The target is an aspartate kinase from Flavobacteriales, or possibly one domain of it. The site is a stretch of helix and the loop that follows, and the binder is a nanobody. Every structure and binding effect here comes from computation, not measurement.

Target sequence: MDQKTITLNKGEYVFCSIKDINDINMIDIVSSFKESEGYSIIISKEEAIKNSLHFYFVSAWITLEINSSLDSIGLTSAFSKELTEAGISCNVLAGYHHDHIFVPYHKKAKAMKILGDLFTSKK

Starting nanobody: EVQLVESGGGLVQAGESLRLSCAASGSTSDINVMGWYRQPPGKQREGVAAIDSDGSTWYAESVKGRFAISKANAKNTVYLQMNSLRPEDTAVYYCKVGSRRGPYWGQGTQVTVSS

Structure prediction before any mutation:
């Protein structure tokens, strides 16, 4: 049975911090996480610029299409190690259905190759 | 603390041009996005144009092709060149910057376009 592969989502994505989650249209927010400083959000670079939000890290959004369990641990370690050894920053978001990885946008092709090779060679 | 001073507003006739400027002063080292917003009479404030530190820009559809945003990094200054002005461009124009410590707004400059 074929394994689902990885998907490079279209566009550039950034991490911002906002005080009031209602300042941004919910439909434009990819992810939000409540912190003591406010809400950490992931949003497209275009929307961040439109809203004059501060950001310093421009990322590509990669989705691992395999269905992951919330108690699945070894998978995160495997791909994080491979990206780290290649000198690629890896920011992982665990979704209910999939893990998501945010890497520097200019390294998206290399990250996709590394992750693609990892999942192709697994049994 | 960041202070923003807008200038360049005024009264012009339809079809004419204006150039707005916004100078940021104070703790400006972590400003990486600067933009222009406007509040037309009796309406809510709306985004007009924005530019980031890499030169990436955003424009509202109503101003694309007529307005151009640019910046002078050495002065922490952003400009809005407004060409082919129309009566519906009449508004108070506000500068906004995004910084690590939060957003800052200017006090606004009036642009009035008569037909």

Numbering runs sequentially along each chain, not by an antibody scheme. The target's helix presents K45, E46, I49, K50 and N51, and its loop presents S52, L53, H54 and F55. Mutations are always in the binder. The baseline is the best design so far, and each trial is built on it and compared with it.

## Trial 1

Binder N32, in CDR1, packs against target H54 and hydrogen-bonds to the target backbone at F55. Binder D54 grazes target K45, and P103 has no steady contact. What do N32V, D54S and P103D do together?

Predicted affinity falls, and no reliable pose emerges. Valine's side chain cannot hydrogen-bond, which may matter, but the mutations are not tested separately.

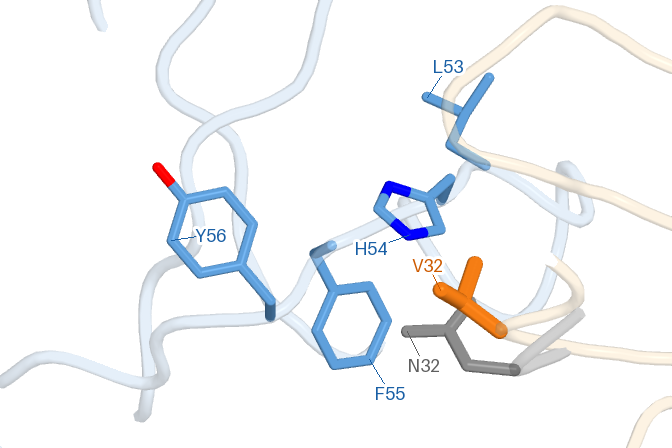
N32V near target H54 and F55, overlaid on the earlier pose, with the old side chain gray, the new one orange and target residues blue. These views use one predicted model apiece and draw its polar contacts as dashes; the description keeps to bonds found in a majority of the models.

## Trial 2

G35, in CDR1, only brushes target S52. How does G35S fare?

It lowers predicted affinity, leaving the binder without a convincing placement. The target loop probably comes too close here to admit even a small side chain.

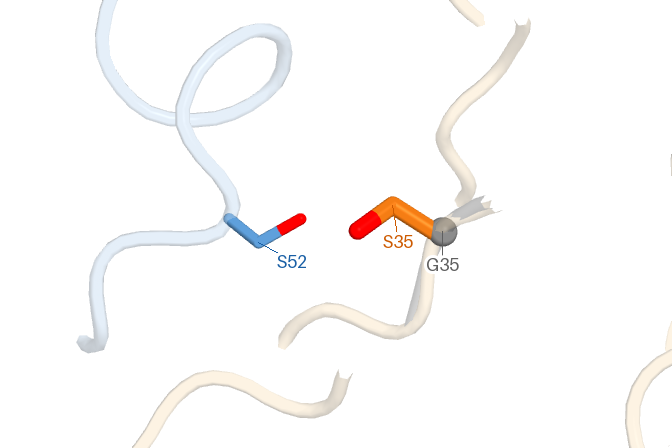
G35S beside target S52, overlaid on the earlier pose.

## Trial 3

Binder V33 packs against target S52 and F55. In CDR2, D52 forms a salt bridge with target K45 and rests on I49, while S56 grazes both. What follows from V33I, D52G and S56K?

Predicted affinity drops, and the pose becomes uncertain. Removing an acid and adding a lysine near target K45 may create repulsion, though the larger isoleucine could also contribute.

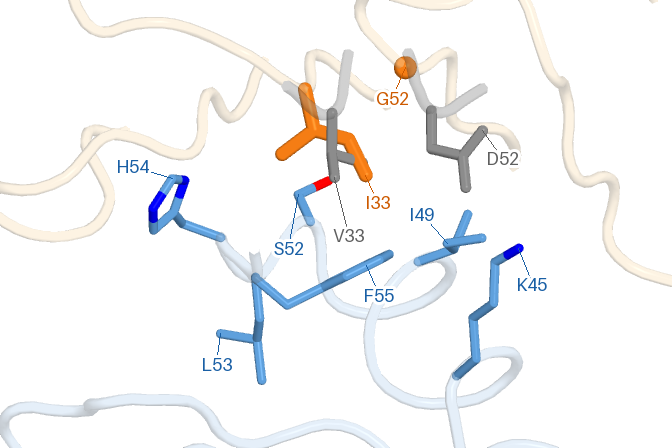
V33I and D52G with target K45, I49, S52 and F55.

## Trial 4

What happens when binder D52, which pairs with target K45 and packs on I49, changes alone through D52S?

Predicted affinity rises sharply, and this design becomes the baseline. The serine still packs on I49, while binder D54 takes over the salt bridge to K45. A small neutral residue probably suits hydrophobic I49 better than a carboxylate, which is costly to strip of water.

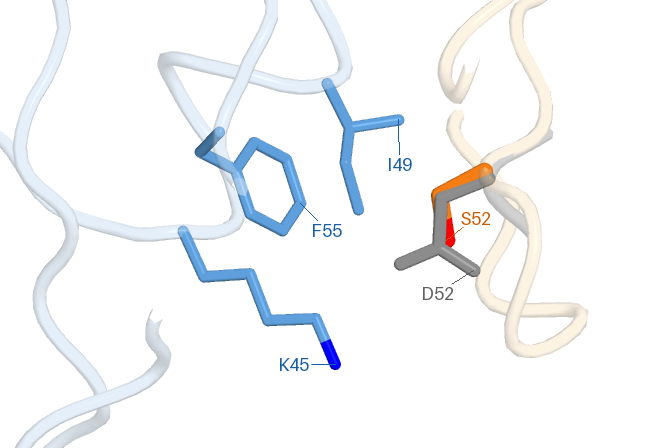
D52S with target K45, I49 and F55.

## Trial 5

P103, in CDR3, makes no lasting contact with the target. What is the effect of P103S?

Predicted affinity is essentially unchanged, so the baseline keeps its proline. The serine just reaches target S52, apparently too lightly to matter.

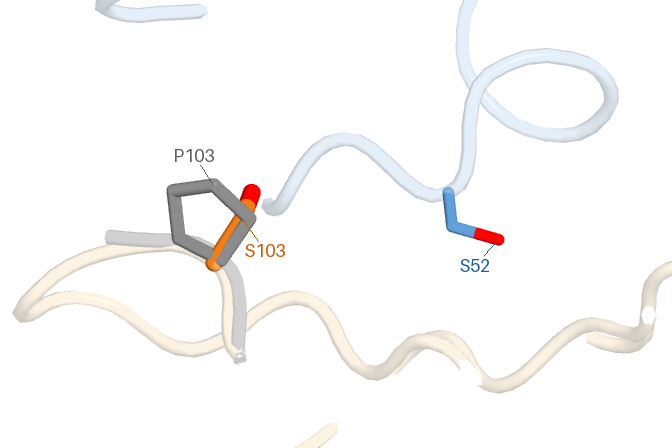
P103S near target S52.

## Trial 6

Binder V33 sits against target S52 and F55, S56 now hydrogen-bonds to target K45, and W58 packs on target K50. How do V33F, S56N and W58E turn out?

Predicted affinity falls steeply, with no dependable pose. Phenylalanine may crowd the target loop, and glutamate, although opposite in charge to K50, lacks tryptophan's broad packing surface. Neither can be singled out.

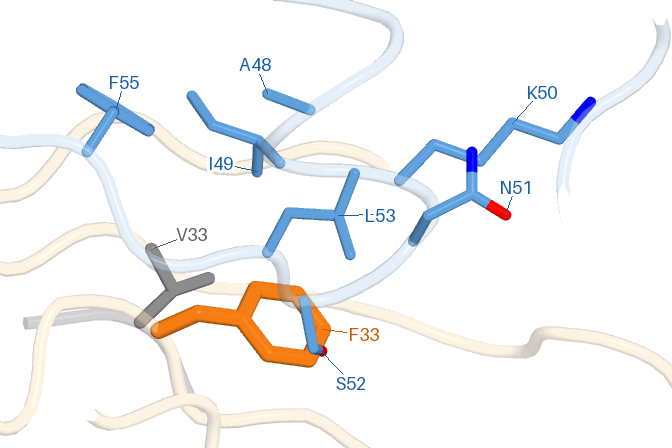
V33F among target I49, S52, L53 and F55, overlaid on the earlier pose.

## Trial 7

Binder A50 packs on target I49, and W58 on target K50. K96, in CDR3, hydrogen-bonds to the target backbone at N51 and leans on target S52. What comes of A50I, W58E and K96Q?

There is a large fall in predicted affinity, and the binder finds no clear position. Several contacts along the helix are altered at once, so added bulk, the missing ring or the lost lysine could each be responsible.

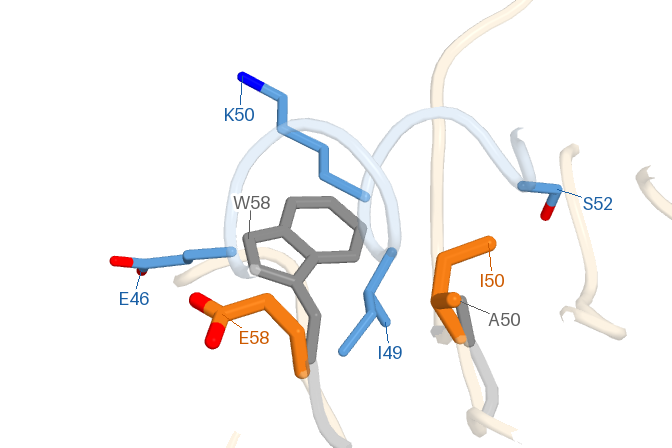
W58E and A50I near target E46, I49 and K50, overlaid on the earlier pose.

## Trial 8

Binder N32 lies against target H54 and hydrogen-bonds to the backbone of F55. What does N32K do by itself?

Predicted affinity plunges, and no trustworthy pose remains. Asparagine's short amide can both donate and accept hydrogen bonds, and a long, charged lysine probably cannot reproduce its fit to the backbone.

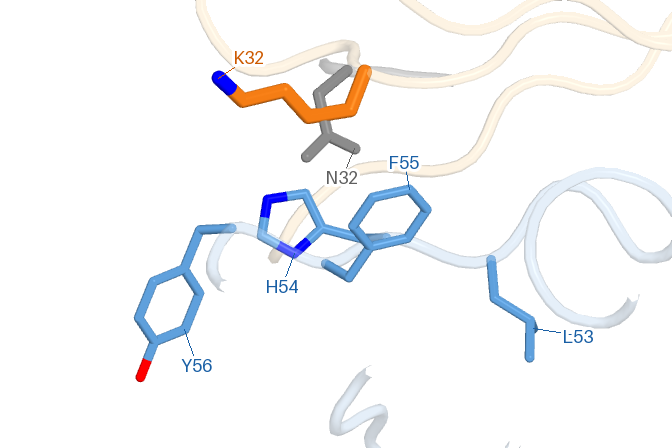
N32K beside target H54 and F55.

## Trial 9

Binder G35 skims target S52, D54 holds the salt bridge to target K45, and R100 in CDR3 packs on target H54. Where do G35E, D54N and R100S lead?

They bring a steep fall in predicted affinity and an unresolved pose. Glutamate likely crowds a spot where even serine is unfavorable, and neutralizing D54 or shortening R100 may add to the cost.

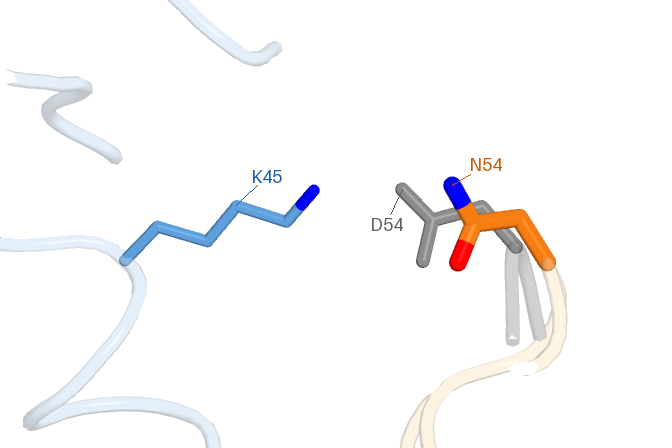
D54N near target K45, overlaid on the earlier pose.

## Trial 10

Binder G35 lightly touches target S52, the binder's own S52 packs on target I49, and R100 rests on target H54. What about G35I, S52T and R100A?

Predicted affinity ends up far lower, without a credible pose. Bulk at position 35 is again a suspect, so this says little about threonine or alanine individually.

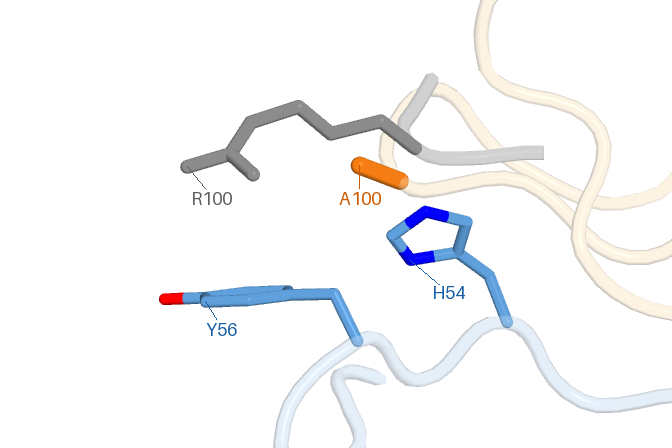
R100A near target H54 and Y56, overlaid on the earlier pose.

## Trial 11

Binder D30, in CDR1, has a backbone hydrogen bond with target H54. D54 pairs with target K45, and G98 grazes target S52 and H54. How does the design respond to D30V, D54R and G98P?

Predicted affinity falls a long way, and the binder adopts a different pose. V30 and R54 have no steady contacts, while P98 packs on target I27. Charge reversal beside K45 and a stiffer CDR3 may both disfavor the original arrangement.

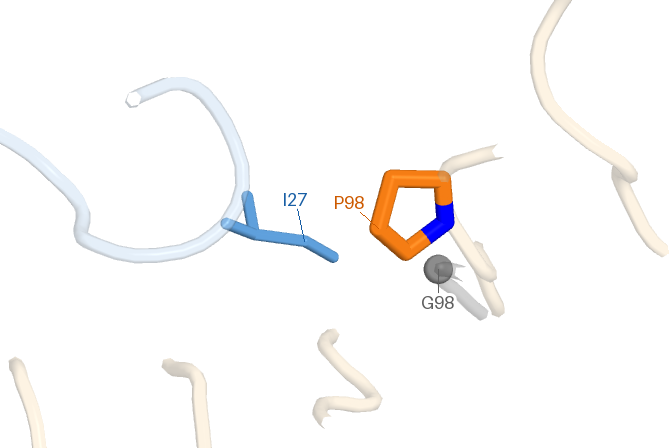
G98P near target I27, with the old binder overlaid on the new pose.

## Trial 12

Binder D30 meets target H54 through a backbone hydrogen bond. What does the similarly shaped, uncharged replacement D30N do?

Predicted affinity declines. N30 keeps the same hydrogen bond, so the contacts do not explain the loss.

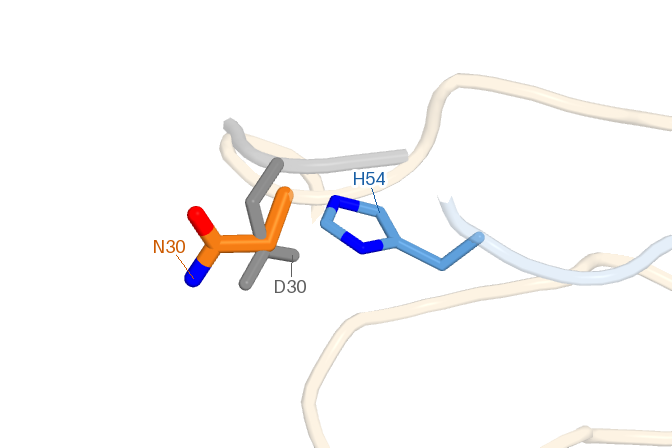
D30N beside target H54.

## Trial 13

In CDR2, S53 has no steady contact, D54 forms the salt bridge to target K45, and S56 hydrogen-bonds to that lysine. What results from S53D, D54S and S56D?

Predicted affinity rises, and all three mutations enter the baseline. D56 packs on K45 and assumes the salt bridge, S54 only grazes it, and D53 has no steady contact. Binder V33 trades target F55 for L53, binder S52 picks up F55, and G35 gains a backbone hydrogen bond with target S52. Position 56 may be a better place for the acid, although the gain belongs to the set.

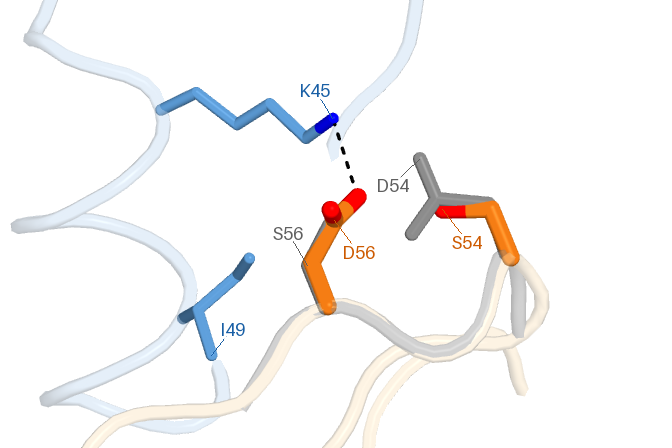
S56D and D54S with target K45 and I49.

## Trial 14

Binder V33 now nestles against target I49, S52 and L53. What does V33I do alone?

Predicted affinity falls. Isoleucine touches the same residues, but binder G35 loses its hydrogen bond, binder S52 leaves target I49, and W58 loses a contact with target E46. The extra carbon seems to nudge the surfaces apart.

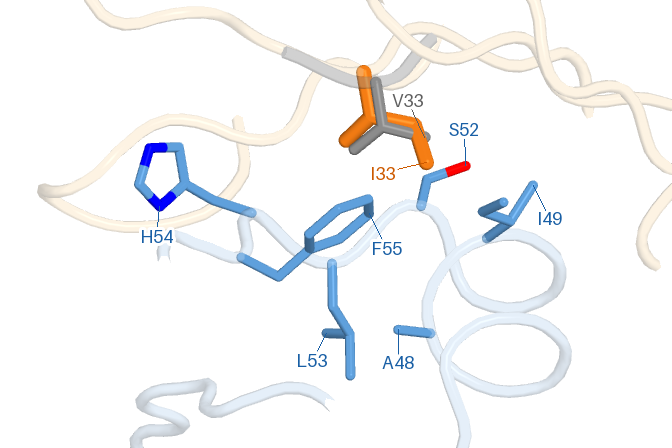
V33I against target I49, S52 and L53.

## Trial 15

Binder A50 rests on target I49, D56 packs and pairs with target K45, and G98 brushes target S52, L53 and H54. How do A50S, D56Q and G98H fare?

Predicted affinity drops heavily, and the pose is no longer well defined. Glutamine cannot form the salt bridge, serine puts a hydroxyl by hydrophobic I49, and histidine may crowd the loop. Their shares are unknown.

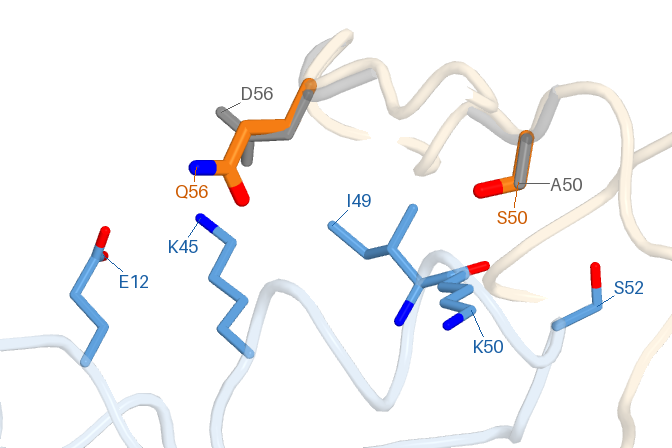
A50S and D56Q near target K45 and I49, overlaid on the earlier pose.

## Trial 16

Binder D30 now just skims target H54, R100 packs on that histidine, and A50 packs on target I49. What do D30F, A50L and R100Q bring?

The result is much lower predicted affinity and no settled pose. Leucine may be too large for the space beside I49, but the changes around H54 could matter as much.

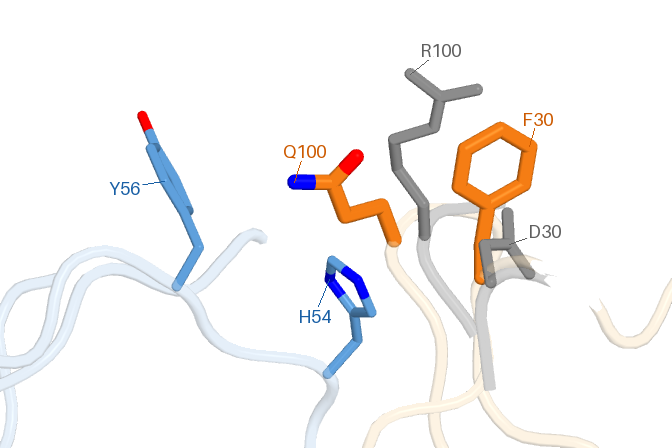
R100Q and D30F near target H54 and Y56, overlaid on the earlier pose.

## Trial 17

Binder S54 grazes target K45, D56 forms the salt bridge to it, and G98 lies lightly against the target loop. What happens with S54E, D56H and G98K?

Predicted affinity falls markedly, and no reliable complex emerges. An acid at position 54 does not rescue this combination, perhaps because D56 is gone or because lysine overfills the space by the loop.

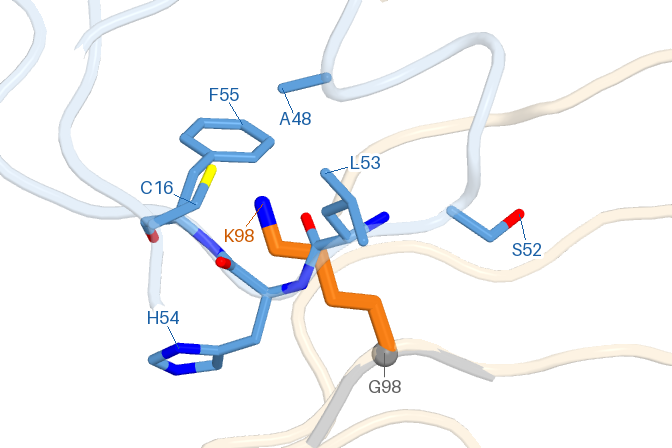
G98K near target S52, L53 and H54, overlaid on the earlier pose.

## Trial 18

Binder D53 and P103 have no steady target contacts, while R100 packs on target H54. What is the effect of D53S, R100L and P103D?

Predicted affinity takes a large fall. L100 still packs on H54, S53 stays clear of the target, and D103 grazes target S52. Binder V33 shifts from target I49 to F55, while G35 and framework residue Y37 lose backbone hydrogen bonds with target S52. That suggests a looser fit, though no single cause stands out.

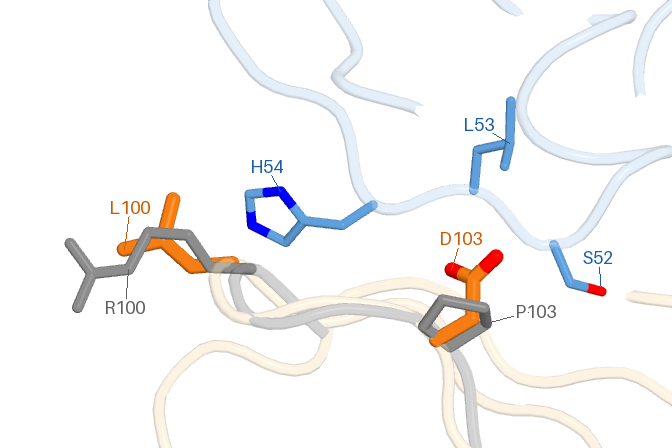
R100L and P103D with target S52, L53 and H54.

## Trial 19

Binder N32 hydrogen-bonds to the target backbone at F55 and, like R100, packs on target H54. D56 pairs with target K45. How do N32H, D56P and R100F turn out?

Predicted affinity falls sharply, and the binder's placement is uncertain. Proline removes the salt bridge and constrains CDR2, while the new rings may fit poorly around H54.

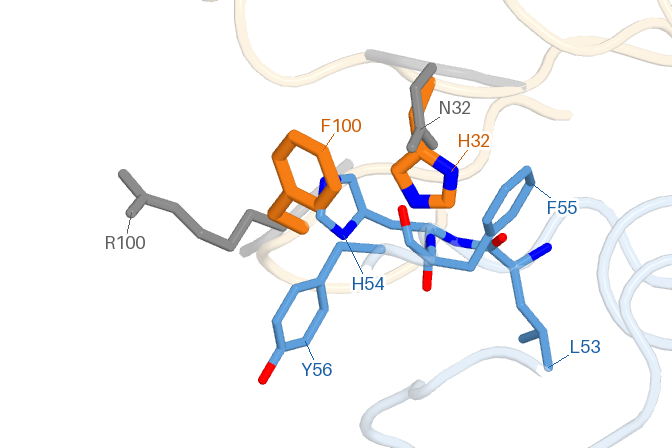
N32H and R100F near target H54 and F55, overlaid on the earlier pose.

## What the target wants

The best design overall comes from trial 13 and carries D52S, S53D, D54S and S56D. Its predicted affinity is far above that of the start, and its interface is modelled with moderate confidence.

Final nanobody: EVQLVESGGGLVQAGESLRLSCAASGSTSDINVMGWYRQPPGKQREGVAAISDSGDTWYAESVKGRFAISKANAKNTVYLQMNSLRPEDTAVYYCKVGSRRGPYWGQGTQVTVSS

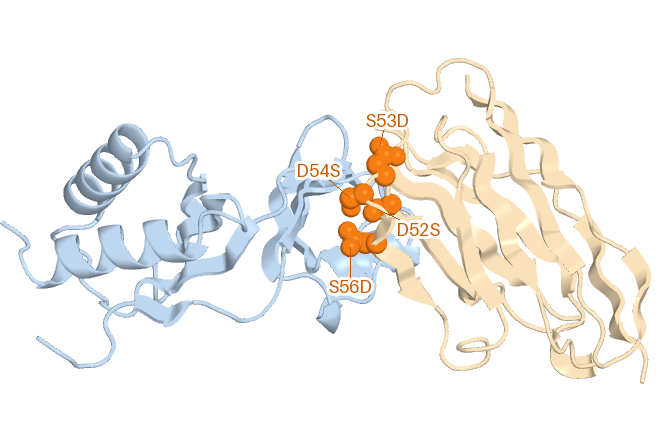
The final complex, with the target pale blue, the binder pale orange and side chains that differ from the start as orange spheres.

Along the helix, the predictions favor a small neutral serine at binder position 52 against target I49, with an acid nearby for target K45, as D56 provides. Binder A50 adds compact packing on I49, and W58 covers target E46 and K50. Y37 hydrogen-bonds to the target at K50 and S52, and K96 to the backbone at N51. Y37 is never varied, and A50, W58 and K96 change only in combinations, so their individual importance is less certain.

Along the loop, the predictions favor a close fit: glycine at binder position 35, valine at 33, and asparagine at 32 to meet the target backbone at F55. Near target H54, they prefer aspartate to asparagine at binder position 30. Every combination replacing R100 or G98 lowers predicted affinity, so both are sensible to keep. They argue against added bulk facing the loop and, more tentatively, against positive charge near target K45 or leaving that lysine without an acidic partner.